Mutational analysis of a minibinder against a Pseudomonas response regulator receiver domain-containing protein

Target sequence: MQMKRKVLIAEDEAALAEMLSEVFEDAGFDVIAFESADEACAQLHQHVGGLDLLFTDVKMPGEKTGLDLVFAARKYRPELPIVVSSGYFEGPVQQIDQVTLLPKPWSLEKLMAVCDLDFK

Starting binder, 63 residues: SARIREVRALARAAAQLSFFEFGLRRTRRYIRDNPDRVSPAEGRQLIADFLDKFARFIAGPQQ

This is the structural model for those sequences.
């Protein structure tokens, strides 16, 4: 019996977070979702060791951003695949090493390609 | 400018369409694959529920 891959999603828009969760579940992932980088960072230590993918938006409500989440995750897992979803004009994210950028708006096909998803 | 706004709106619509097709397909597959648990009336309600969810999705900002 193979263990499911695990993804952490940080996305503050509830409808998008739900659609993302459904996409990843159909691709065979267990999904842990947070509505803010503050919550994701606070819980990261409980989940990061078992993650296969981190997906985060950049700007979310609260004190921290998705970039703070990336930095925190890299302390635990330098090699963890990370996808950063950004708005059209959020250029600073291009300076972050070892992440895959996914500029909004992105189609399902682009998401699947970037995250290497295949439905069963 | 107005041209840039038009291009962004089209890109957003195309992205939303891809998720519409995914969500509708997923809902229809569930109905098809569970005929002993989903009556025709329940199937119609599941489609209606998806359409309502999607309408709220496109009404919100994807920024």
């Amino acid at each position: 019996m193979q263990m499911k891959r695990k993804v952490l999603i940080a996305e503050d828009e509830a409808a998008l977070a739900e659609m993302l969760s459904e996409v990843f579940e159909d691709a065979g992932f267990d999904v842990i979702a947070f509505e803010s980088a503050d919550e994701a960072c606070a819980q990261l230590h409980q989940h990061v060791g078992g993650l296969d993918l981190l997906f985060t938006d950049v700007k979310m409500p609260g004190e921290k951003t998705g970039l703070d989440l990336v930095f925190a995750a890299r302390k635990y897992r330098p090699e963890l695949p990370i996808v950063v979803s950004s708005g059209y004009f959020e250029g600073p994210v291009q300076q972050i090493d070892q992440v895959t950028l996914l500029p909004k708006p992105w189609s399902l096909e682009k998401l699947m390609a970037v995250c290497d998803l295949d439905f069963k | 400018s107005a041209r840039i706004r038009e291009v962004r709106a089209l890109a957003r619509a195309a992205a939303q369409l891809s998720f519409f097709e995914f969500g509708l397909r997923r809902t229809r597959r569930y109905i098809r694959d569970n005929p002993d648990r989903v009556s025709p009336a329940e199937g119609r309600q599941l489609i209606a529920d998806f359409l309502d969810k999607f309408a709220r999705f496109i009404a919100g900002p994807q920024q």

The site combined a hydrophobic patch (target A15, L16, M19, V23, W106, L108 and F119) with an acidic helix face (target E18, E22, E25 and D26). Binder F19 and F22 in helix 2 and F57 in helix 3 covered the patch, while binder R26, R29 and K53 formed salt bridges with the acidic face. All structures and outcomes were computed, and none was tested experimentally. Each step mutated the best binder so far, termed the reference.

Step 1 combined F19Q and R29A. Binder F19 had rested on target M19, W106, S107 and L108, and R29 had paired with target D26. Applied to this binder, the mutations were predicted to be detrimental to binding. No reliable pose emerged, and the loss of either the ring or the charge could have been responsible.

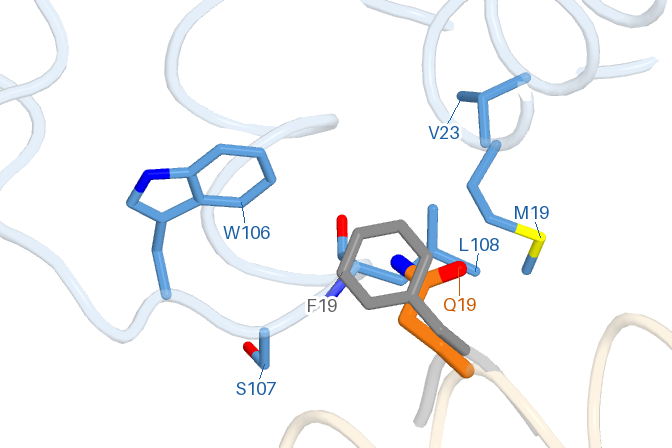
F19Q overlaid on the earlier pose, with the old side chain gray, the new one orange and target M19, V23, W106, S107 and L108 blue. Dashes in these pictures mark polar contacts in a single prediction; the text goes by what most predictions agree on, which may be fewer bonds.

Step 2 introduced F22Y and R26H. Binder F22 had contacted target E22, V23, D26, L108 and F119, and R26 had formed salt bridges with target E22, E25 and D26. Relative to the reference, the predicted interaction was weaker. The variant's placement was uncertain; a buried hydroxyl or the shorter, mostly neutral histidine may have been unfavorable.

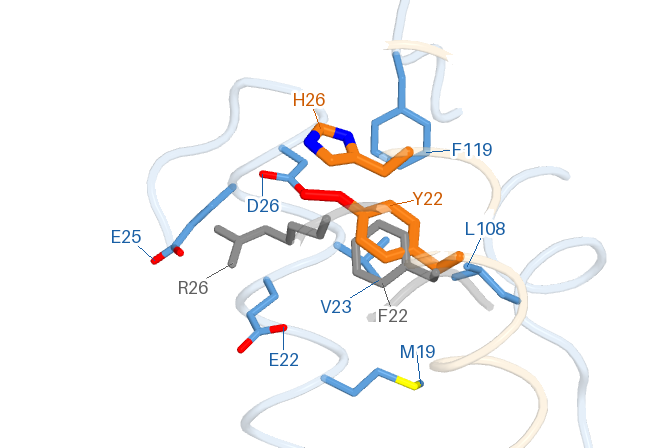
F22Y and R26H with target E22, V23, E25, D26, L108 and F119.

Step 3 made A15F at a binder loop residue lying against target W106. The computed verdict was that binding worsened. No dependable complex was obtained, possibly because the loop had too little room for a ring.

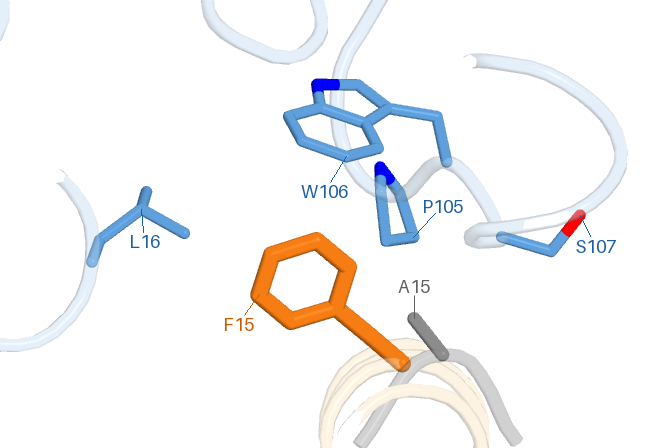
A15F with target L16, P105, W106 and S107.

Step 4 tested F22M, replacing the ring against target V23, L108 and F119 with a flexible chain. The variant was modelled as a compromised binder. Its contacts could not be assigned, but the result suggested that hydrophobicity alone was insufficient here.

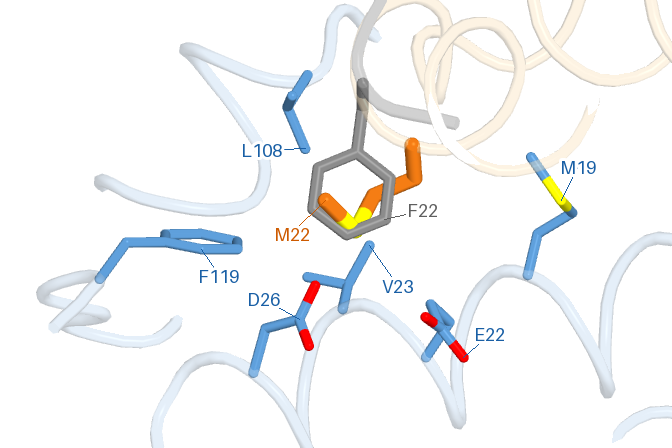
F22M beside target V23, L108 and F119.

In step 5, R26V replaced the arginine paired with target E22, E25 and D26. In predicted binding, the variant was inferior to the reference. Its pose was unresolved, plausibly because valine offered the acidic face neither reach nor charge.

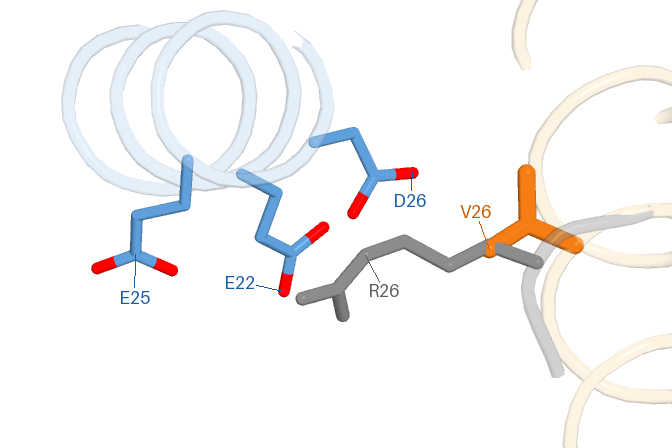
R26V overlaid on the earlier pose, with target E22, E25 and D26.

Step 6 placed F22V at the position facing target V23, L108 and F119. The mutation was predicted to harm binding. No trustworthy arrangement was found; a small branched residue probably filled the space poorly and suited the helix less well.

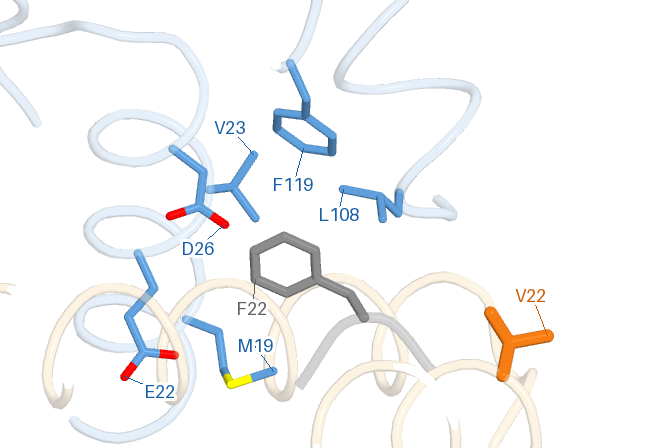
F22V overlaid on the earlier pose, near target V23, L108 and F119.

Step 7 paired S18R in helix 2 with Q62Y in helix 3. Binder S18 had hydrogen-bonded to the backbone of target L108, while Q62 had only grazed target E13. The modelled interaction became weaker than that of the reference. Added bulk or loss of the serine bond may have mattered, but without a reliable pose the cause remained open.

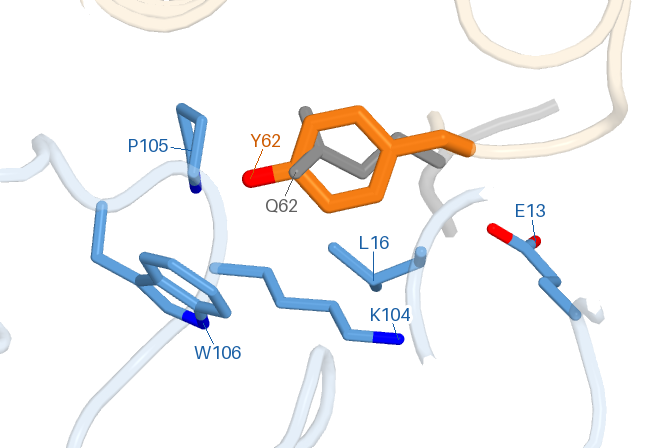
Q62Y with target E13, L16, K104, P105 and W106.

Step 8 made P61Q in helix 3, where proline had had marginal contact with target E13. By the computed verdict, binding improved greatly, and the variant became the reference. Binder Q61 lay against target P105 and W106 and hydrogen-bonded to the W106 backbone. Binder S18, F19 and F22 gained contacts with target E109, L111 and M19, respectively, while binder R8 left target Y88 and F89, and binder A15 left target W106. Removing proline may have regularized the helix while glutamine anchored it to the target loop.

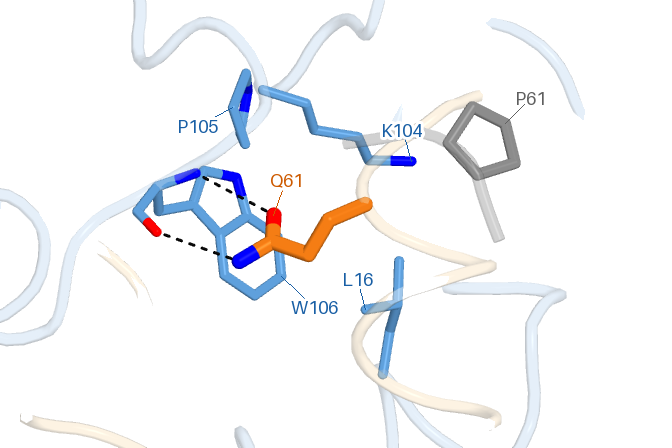
P61Q, with the old binder overlaid on the new pose, beside target L16, K104, P105 and W106.

Step 9 combined A15G and S18P. In the reference, binder A15 touched target S107, while S18 contacted target L108 and hydrogen-bonded to target E109. The variant was modelled as an improved binder, and both mutations were carried forward. Binder G15 only brushed target S107, and P18 rested on target E109. Binder F19 and K53 gained target V23 and A15, respectively, and binder F22 lost target M19. A flexible loop followed by proline near the start of helix 2 may have seated that helix better, although neither mutation was tested alone.

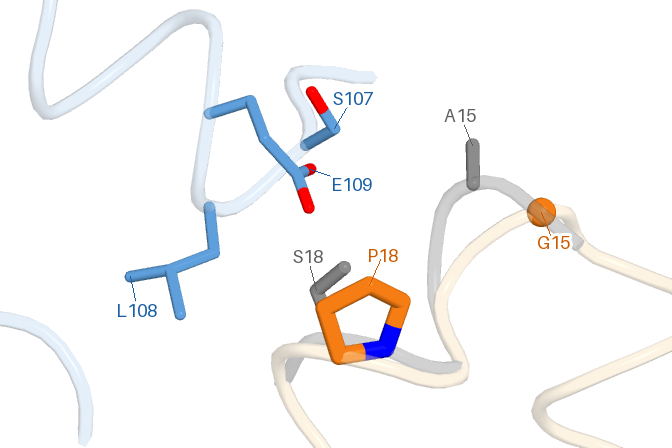
S18P and A15G with target S107, L108 and E109.

Step 10 introduced R26N and Q63L. Binder R26 had bridged to target E22, E25 and D26, whereas terminal Q63 had scarcely reached target G87. In expected binding, the variant was far inferior to the reference. It could not be placed reliably; as with R26V, lost charge pairing was a likely contributor.

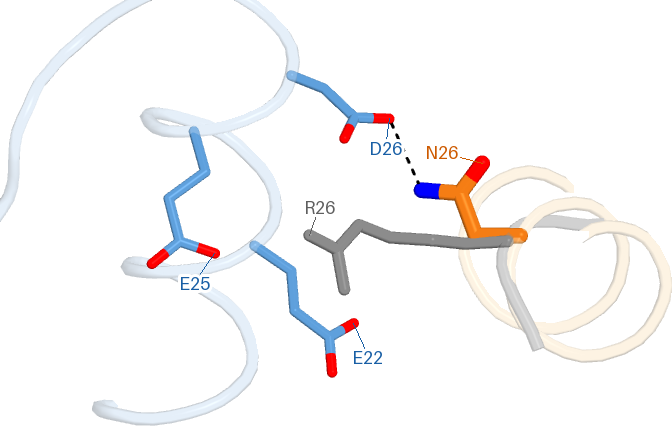
R26N facing target E22, E25 and D26.

Step 11 tested F57V, at a ring that by then covered target A15, L16, M19 and W106. The mutation was predicted to be detrimental to binding. Valine retained only target A15 and L16, and binder F19 lost target V23 and S107. The smaller side chain apparently could not span the patch.

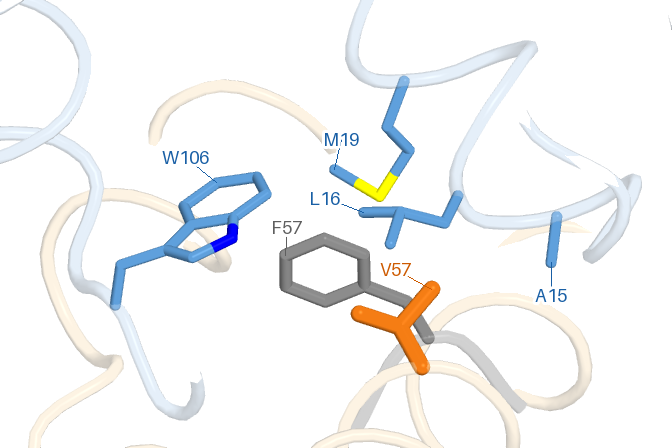
F57V with target A15, L16, M19 and W106.

Step 12 made F22H, where phenylalanine had touched target E22, V23, D26, L108 and F119. Relative to the reference, the predicted interaction was much weaker. Histidine hydrogen-bonded to target D26 but kept packing only against target L108 and F119. Binder R29 lost its salt bridge and F57 lost target A15, although binder K53 gained target M19. The polar bond seemed a poor exchange for nonpolar packing.

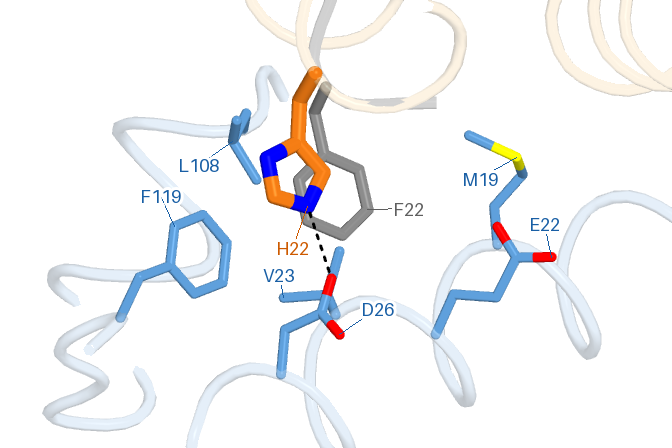
F22H among target E22, V23, D26, L108 and F119.

Step 13 combined R29W and R56A. Binder R29 had paired with target D26, and R56 in helix 3 had grazed target A15. The computed verdict was that binding worsened sharply. No credible pose resulted. Both mutations removed positive charge, which may have reduced attraction to the acidic face.

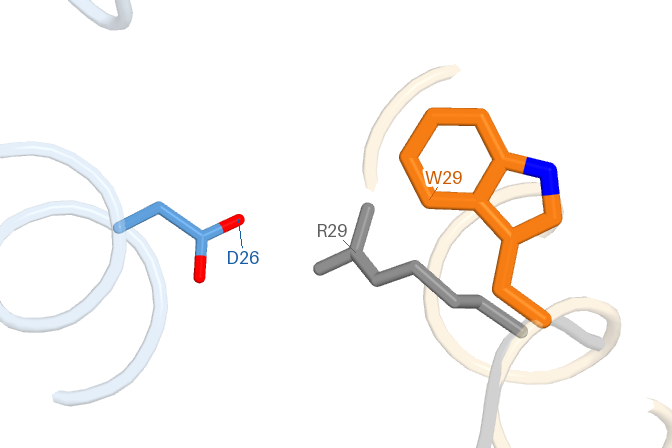
R29W beside target D26.

Step 14 joined F22H to F54W. Binder F22 had covered the area around target V23 and L108, and F54 in helix 3 had rested on target M19. The variant was modelled as a severely compromised binder, with no dependable pose. Because F22H alone was already very unfavorable, the effect of tryptophan remained unclear.

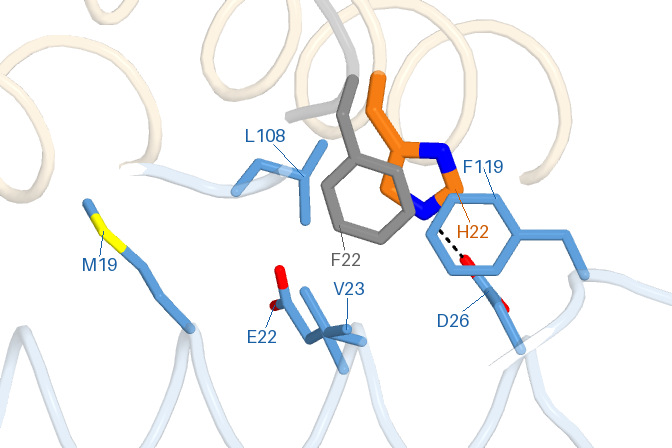
F22H with target M19, V23, D26, L108 and F119.

In step 15, G60H added a side chain to helix 3 where glycine had lightly touched target E13, L16 and K104. In predicted binding, the variant was inferior to the reference. Histidine lay against target E13 and L16 and hydrogen-bonded to target K104, so the contacts did not explain the decline.

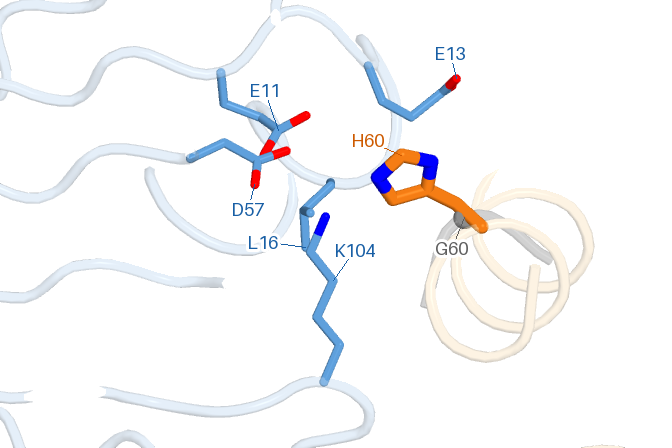
G60H with target E11, E13, L16, D57 and K104.

Step 16 introduced F50L and R56K in helix 3. Binder F50 had rested on target M19, and R56 had skimmed target A15. Together they were predicted to be highly detrimental to binding. Neither new residue held a steady target contact, and binder F19 and F57 lost target S107 and A15, respectively. Removing the ring may have loosened the aromatic cluster, although the lysine could also have contributed.

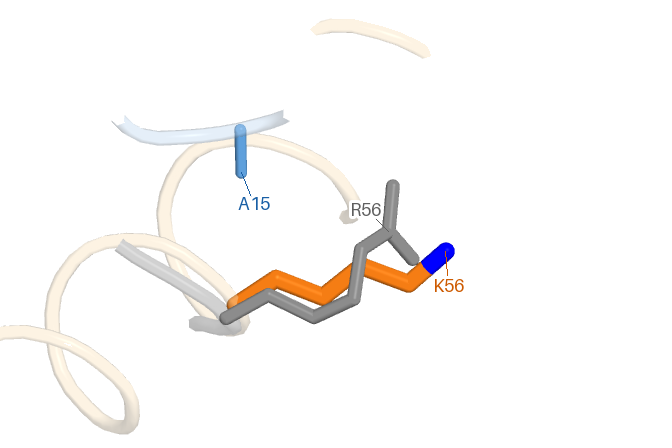
R56K near target A15.

Step 17 paired K53R with F57M. Binder K53 had touched target A15 and E18 and formed salt bridges with target E18 and E22; F57 had covered target A15, L16, M19 and W106. The modelled interaction was much weaker than that of the reference. Arginine kept the salt bridges but lost target A15, methionine lost target M19 and W106, and binder F19 lost target S107. The resemblance to F57V suggested that the missing ring contributed.

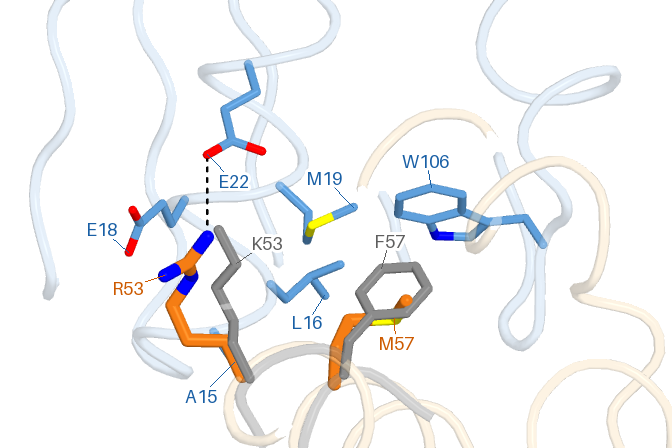
K53R and F57M with target A15, L16, E18, M19, E22 and W106.

Step 18 combined K53L and G60A. Binder K53 had paired with target E18 and E22, and G60 had brushed target E13, L16 and K104. By the computed verdict, binding improved, and both mutations were kept. Leucine gave up the salt bridges but stayed against target A15 and E18, alanine packed against target E13 and L16, and binder Q61 gained target L16. Closer packing and a steadier helix may have outweighed the lost charge, though the individual contributions were not separated.

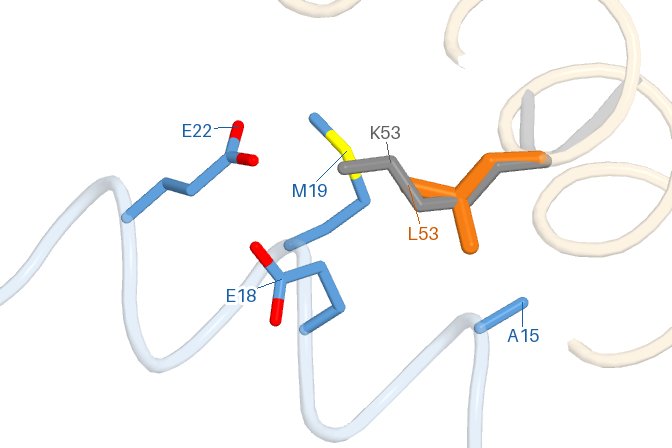
K53L with target A15, E18, M19 and E22.

The best design overall carried A15G, S18P, K53L, G60A and P61Q. It was predicted to bind far better than the start, through a confidently modelled interface.

Final binder: SARIREVRALARAAGQLPFFEFGLRRTRRYIRDNPDRVSPAEGRQLIADFLDLFARFIAAQQQ

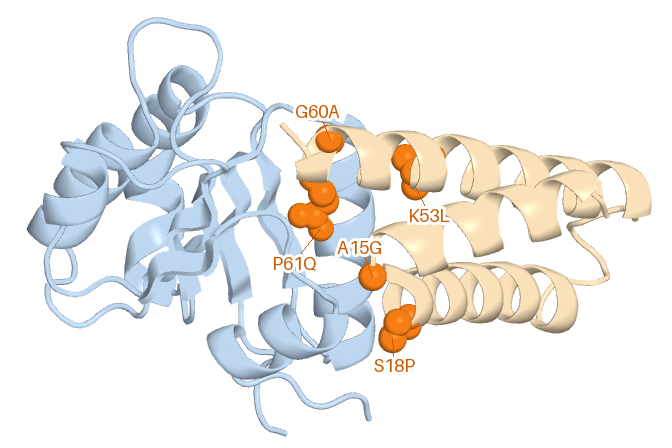
The final complex, with the target pale blue, the binder pale orange and side chains that differ from the start as orange spheres.

The predictions favored a phenylalanine core, with binder F19, F22 and F57 covering the hydrophobic patch and F50 and F54 resting on target M19. Beside it, they favored long cationic side chains, with binder R26 pairing with target E25 and D26, and binder R29 with target D26. Glutamine suited binder position 61, which, like binder Q16, hydrogen-bonded to the backbone of target W106. Binder G15 with P18, and L53 with A60, were favored as pairs. The predictions argued against smaller or more polar replacements for the core rings, removal of the arginines facing target D26, bulky residues at binder positions 15 and 60, and proline at binder position 61.